The target was a DUF2141 domain-containing protein from Sphingomonadaceae.

Target sequence: MTAKILTKSILAGALALTPSMVAAETCTGTLGGNAVKLTVQATGLRSGDGEVAFTVYADDKKRFLAKGGKLARVRVPARAPVTSACFWLPAGKYAVAQYHDENGDRNFNRTLWAPKEGFGFSNDAPTSIGLPSLDAARFTLPAAGRTLNMAMRYRQ

Starting minibinder sequence: QRRRTPEELETELMRYIHRLIDEVLSREYASDEEFFAAMAEAYRRALARIEALNFDPEYFLLAMIMELREGYERARRRRQ

Co-folded model of the target and the binder:
């Protein structure tokens, strides 16, 4: 029988690993510092097919719905009637957009024939005549964290 | 010329997209294929304008396509 595991390889350096390496937990983003939990819940899904994408935007009118303006993005398998995801973010103001990709097609160049897709925004900001302003979709993520319920809309 | 605010640019873009929607939905089509060809052309025009104004196309194009398909289906159900 070998005396296994000698102490030498403890290599104190390896023991200096930080807990921050557990960022692969349940939420998108970096746990630590001033991060608080934002939970997003897409509600009113008509099917559990495909995926839901959640997109976080900063409180910055130049970046809202702008090219390169996404702060964070996650895609999760759809669940009806509610699909959830979460983010680690600093406390502050944001807007969130969501859509239901029911056929699993992530390529918008091919969405011309995509059936049964839904979308929505934080505060259930109106989409009947287009997309909302940042002012309509803006919300506060307080230090205690927050859960948003956002209706998935399938018709304009 | 003065710089337009992001809000003014978004409003300008949405007015353009609504014009495209109105143009497509104001026509009658002999087939679904004709409608889809018109929708594809509106898509390309909208994408070019969205990119020119430095917006992300994702949500704008999704909203436009959903409106076009719903409007076409309403018209089909009422066709004479």

Every structure and every effect on binding described here came from computation, not from experiment.

## Round 1: F55L + Y59E

We began with two binder changes, F55L + Y59E, written from here on as F55->L + Y59->E. F55, in a loop, rested on target L65. Y59, in helix 3, hydrogen-bonded to target T55 and lay against A97, Q98, Y99, F121 and L131. The pair was predicted to be highly detrimental to binding, and no reliable pose emerged. Burying a carboxylate was a plausible cost, though neither change was tested alone.

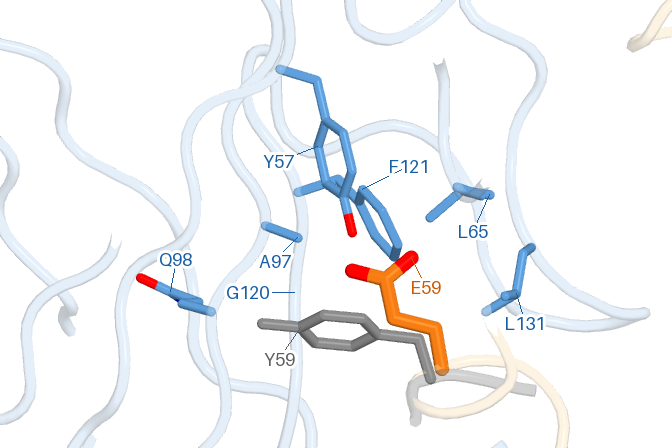
Y59->E laid onto the earlier pose, with the old side chain gray, the new one orange, and target residues including A97, F121 and L131 blue. Dashes in these pictures mark polar contacts in a single prediction; the text goes by what most predictions agree on, which may be fewer bonds.

## Round 2: D56->T

Binder loop residue D56 made a salt bridge to target K70 and a backbone hydrogen bond to L65. For D56->T, the computed verdict was strongly destabilizing. The binder could not be placed with confidence, perhaps because threonine lacked the charge to pair with K70.

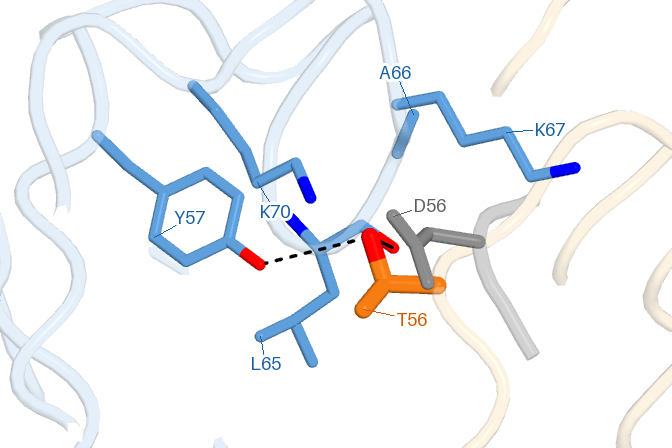
D56->T beside target L65, K67 and K70.

## Round 3: F55->W

Next, the binder ring resting on target L65 was enlarged. Bearing F55->W, the binder was predicted to bind far less strongly. Its position became uncertain, so crowding by the indole was only a guess.

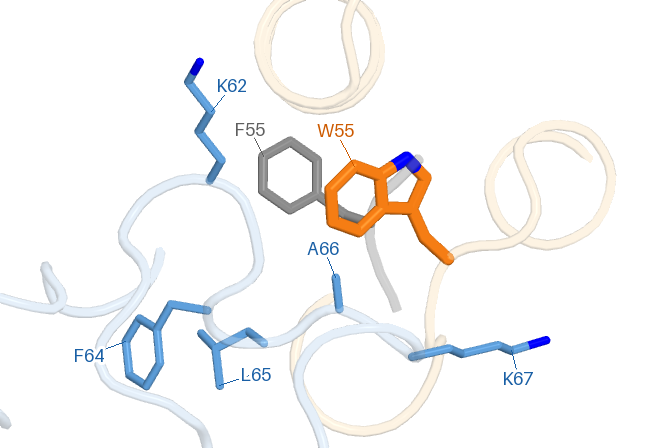
F55->W near target F64, L65 and K67.

## Round 4: P6->L

P6, in the binder's helix 1, touched target K61 and K62. P6->L was predicted to harm binding severely. No trustworthy pose remained, and the contacts did not explain so large a loss.

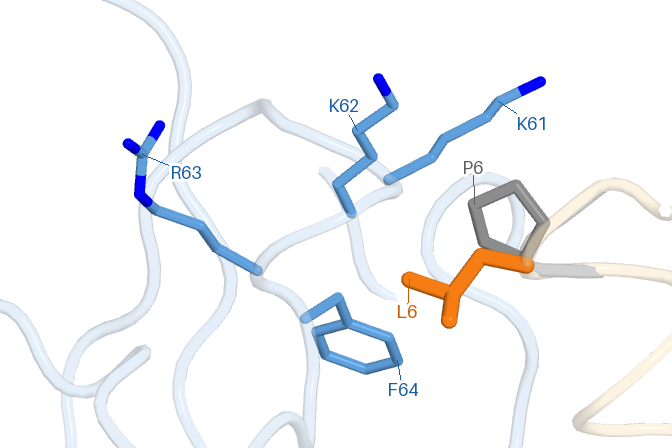
P6->L laid onto the earlier pose, by target K61 and K62.

## Round 5: Y43->N + Y59->W

Binder Y43, in helix 2, leaned on target L112, while Y59 sat against the target's strands. For Y43->N + Y59->W, the modelled verdict was heavily destabilizing, with no dependable pose. Tryptophan may have fitted poorly, or asparagine may have removed useful packing.

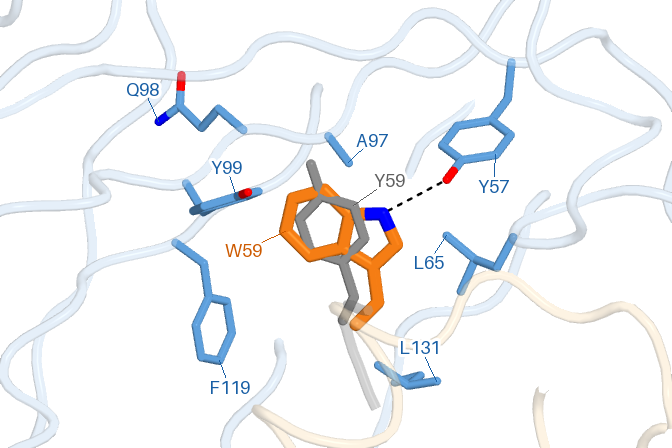
Y59->W among target A97, Y99, F119 and L131.

## Round 6: P6->R + N54->A

Binder P6 lay against target K61 and K62, and loop residue N54 bonded backbone to backbone with target K67. With P6->R + N54->A, the binder was expected to bind about as strongly as before. R6 touched target K62 and A66, and A54 kept the backbone bond, which presumably needed no particular side chain. Neither change was kept.

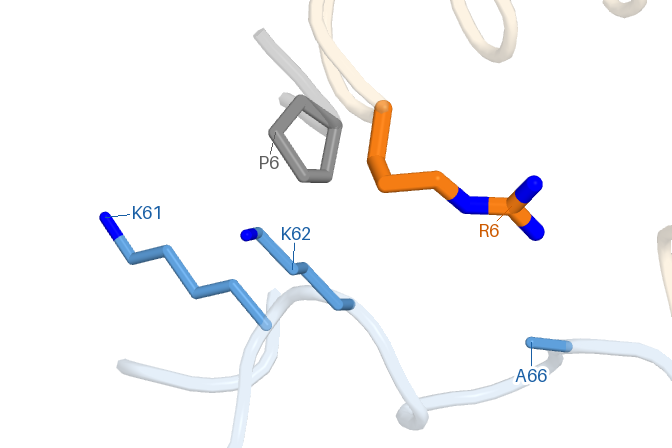
P6->R with target K61, K62 and A66.

## Round 7: D56->S

We returned to binder D56, the partner of target K70. Applied here, D56->S was predicted to be very detrimental to binding, leaving no credible pose. With serine and threonine faring alike, the missing charge looked a likelier cause than threonine's branching.

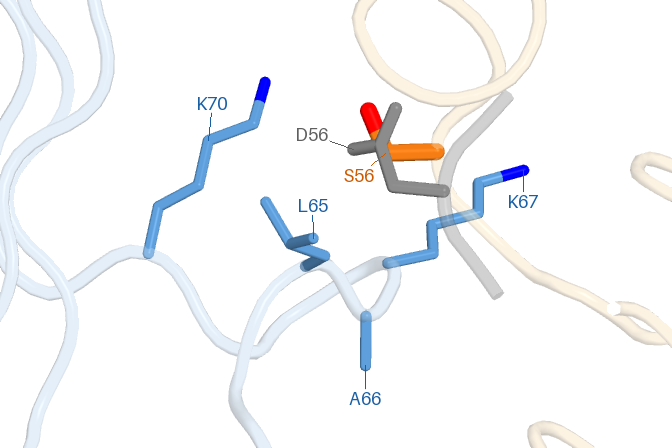
D56->S beside target L65, A66 and K70.

## Round 8: E10->Q + R69->I

Binder E10, in helix 1, only grazed target L65 and L131 to S133. R69, in helix 3, hydrogen-bonded to the backbone of target A114. For E10->Q + R69->I, the computed verdict was strongly stabilizing, and this variant replaced the start as the current lead.

Q10 hydrogen-bonded to the backbone of target L131 and P132. I69 lay against target R155, which gained a salt bridge from binder E73. An amide can donate hydrogen bonds where a carboxylate cannot, and removing arginine may have eased repulsion with R155. The credit could not be divided.

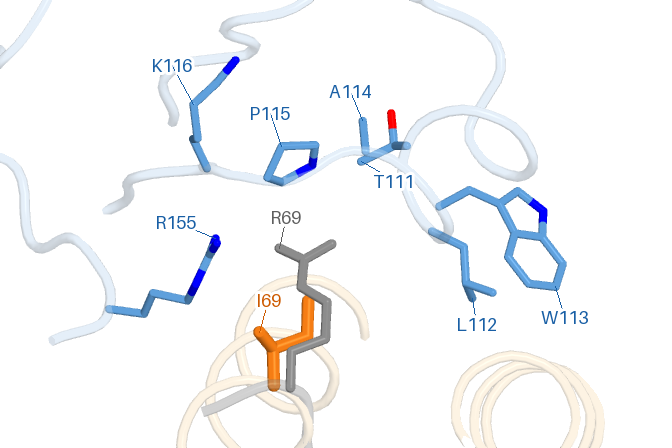
R69->I near target A114, P115 and R155.

## Round 9: Y59->V + I69->Y

In the current lead, Y59 bonded to target T55 and the A97 backbone, and I69 touched target R155. Carrying Y59->V + I69->Y, the binder was predicted to bind much more weakly. V59 reached only target F121 and L131. Y69 touched target P115 and R155 and bonded to the L112 backbone, but the salt bridges from binder E58 to K70 and E73 to R155 disappeared. Valine probably left its site underfilled, though either change could have contributed.

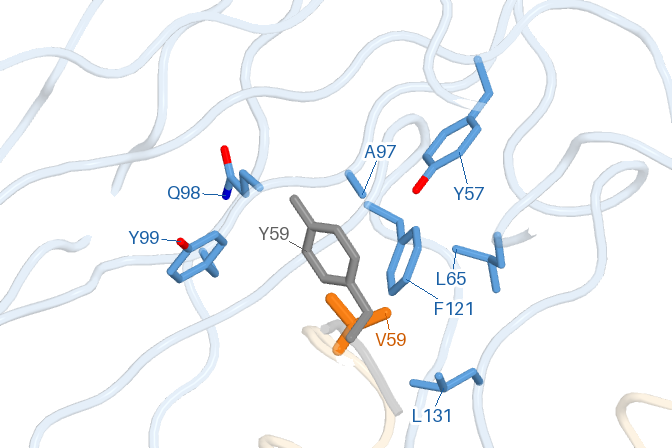
Y59->V among target A97, Y99, F121 and L131.

## Round 10: F55->M + E70->T

Binder F55 covered target L65, while E70, in helix 3, touched target R155 and bonded to the Q156 backbone. F55->M + E70->T was predicted to be detrimental to binding. Both new residues merely brushed their neighbors, suggesting a looser fit at either site or both.

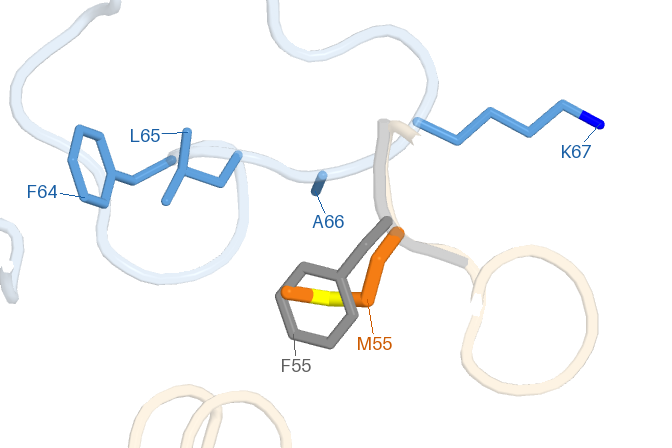
F55->M by target L65, A66 and K67.

## Round 11: E7->Y + E58->Q

Binder E7, in helix 1, formed a salt bridge with target K61. E58, in helix 3, bridged to target K70 and R73, bonded to Y99 and touched F108. On E7->Y + E58->Q, the modelled verdict was sharply destabilizing. Y7 lay against target S133, and Q58 held only a hydrogen bond to R73. Lost charge pairing was the likely cost.

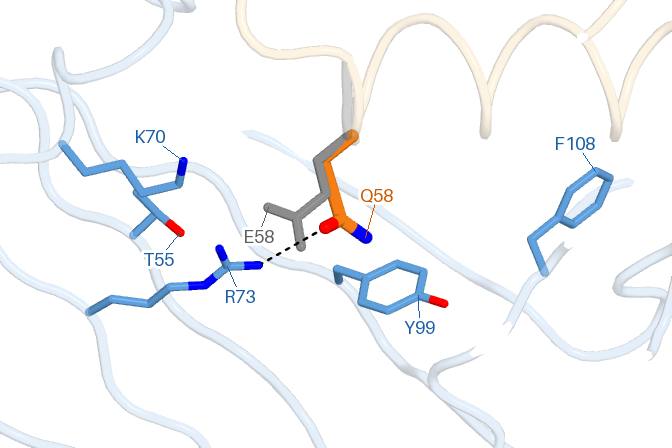
E58->Q with target K70, R73 and Y99.

## Round 12: F60->Y + E70->D

Binder F60, in helix 3, contacted target L65 and L131, while E70 reached target R155 and Q156. Bearing F60->Y + E70->D, the binder was expected to bind less strongly. Y60 kept both leucines, but D70 lost the Q156 bond. Binder Q10 also lost its bond to L131, and F55 left L65. The shorter acid or the added hydroxyl may have disturbed the fit.

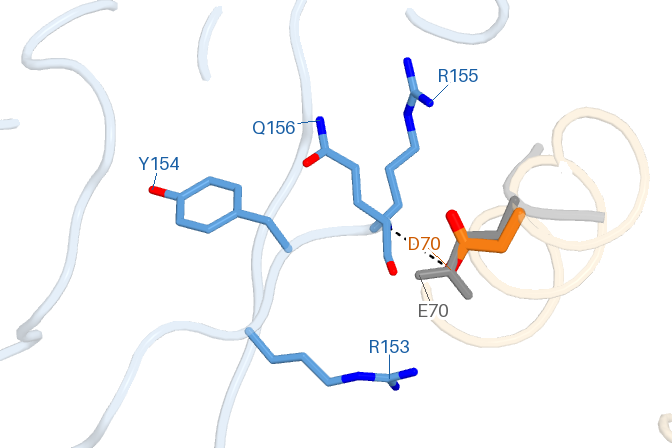
E70->D near target R153, R155 and Q156.

## Round 13: E58->D

This round shortened binder E58, the acid engaging target K70, R73, Y99 and F108. E58->D was predicted to be highly detrimental to binding. D58 retained the salt bridges and F108 but lost Y99, and binder A63 came off target F119. Charge alone was apparently insufficient without glutamate's reach.

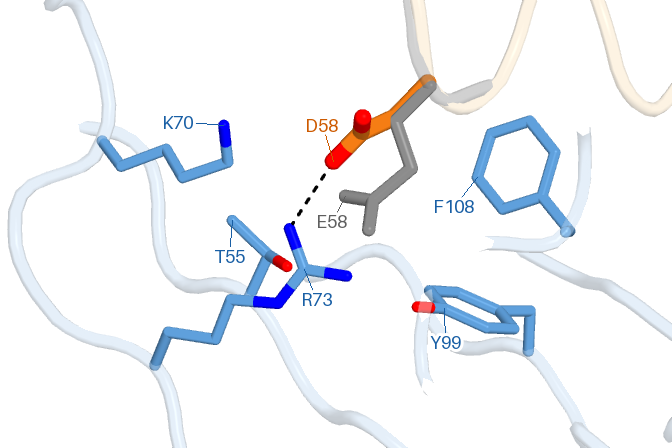
E58->D with target K70, R73, Y99 and F108.

## Round 14: A63->Y

Binder A63, in helix 3, touched target F119. For A63->Y, the computed verdict was stabilizing, and the change joined the current lead. Y63 kept F119, extended to target I129, G130 and L131, and hydrogen-bonded to the G130 backbone. The ring seemed to fill space that alanine had left open.

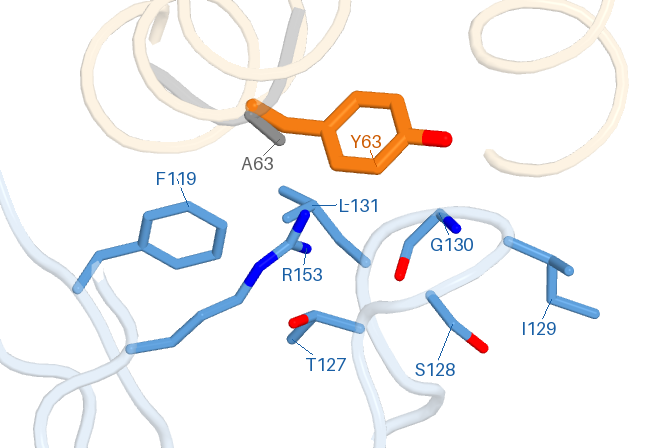
A63->Y among target F119, I129, G130 and L131.

## Round 15: E7->I + M66->R

Binder E7 paired with target K61, and M66, in helix 3, lay across target F119 and R153 to R155. With E7->I + M66->R, predicted binding strength was essentially unchanged, and the current lead stood. I7 touched target S133, while R66 kept F119 and R155 and bonded to target T127. These gains may have offset lost salt bridges, including those from binder E67 and E70 to target R153.

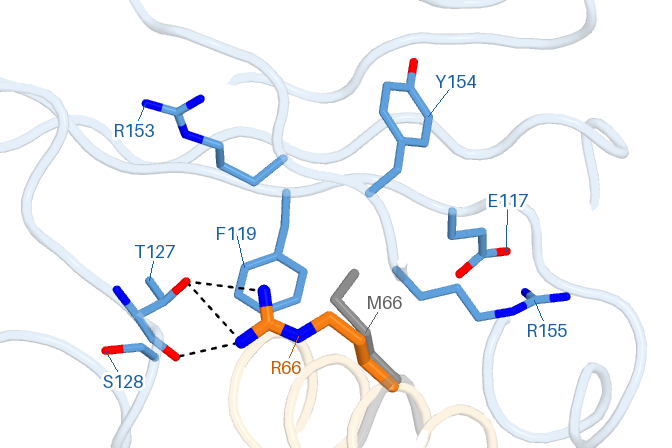
M66->R near target F119, T127, R153 and R155.

## Round 16: F36->W

F36, in the binder's helix 2, rested on target L112. F36->W was predicted to be roughly neutral for binding and was not retained. W36 made no consistent contact with the target, so the original one probably contributed little.

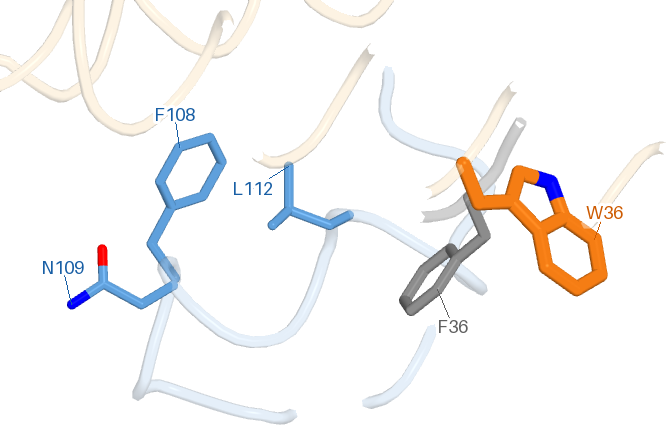
F36->W by target F108, N109 and L112.

## Round 17: N54->G + I65->T

Binder N54 shared a backbone bond with target K67, and I65, in helix 3, touched target F108. For N54->G + I65->T, the modelled verdict was about neutral, leaving the current lead in place. G54 preserved the bond, while T65 had no lasting target contact. Both original side chains appeared dispensable.

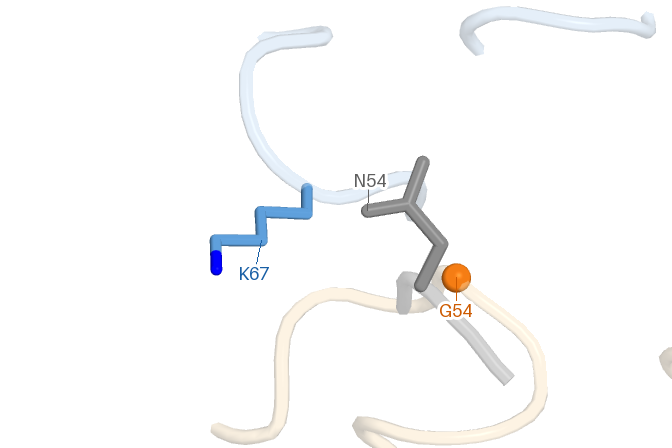
N54->G beside target K67.

## What the predictions favored

The best design carried E10->Q + A63->Y + R69->I and was predicted to bind far better than the start, with a confidently modelled interface.

Its sequence: QRRRTPEELQTELMRYIHRLIDEVLSREYASDEEFFAAMAEAYRRALARIEALNFDPEYFLLYMIMELIEGYERARRRRQ

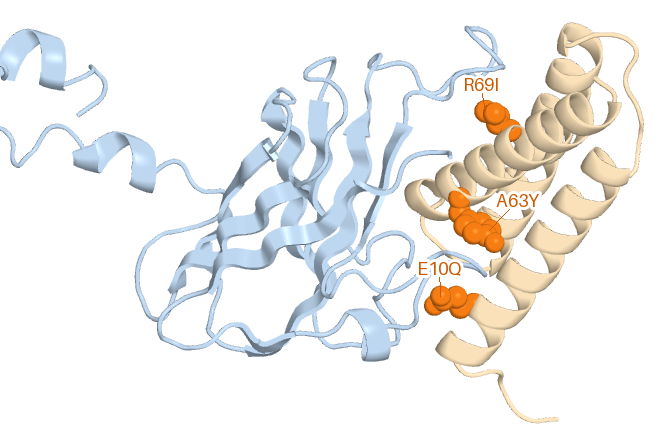
The whole complex, with the target pale blue, the binder pale orange, and the side chains from E10->Q + A63->Y + R69->I as orange spheres.

The predictions favored an interface built on the binder's helix 3 and the loop before it. They preferred aspartate at 56, facing target K70, and glutamate at 58, long enough to reach Y99 as well as K70 and R73. Tyrosine at binder position 63 suited the space between target F119 and G130. Tyrosine at 59 and phenylalanines at 55 and 60 completed the binder's aromatic patch, although 59 and 60 were changed only in pairs. Around that center, the predictions favored binder Q10 and I69 together, with glutamates facing target R153 and R155.

Binder positions 36, 54 and 65 looked tolerant, as did 7 and 66 in one combination. The predictions argued against neutralizing 56, shortening 58, or putting tryptophan at 55 or leucine at 6. On the weaker evidence of paired changes, they also disfavored neutralizing 58, shortening 70, or replacing the tyrosine at 59.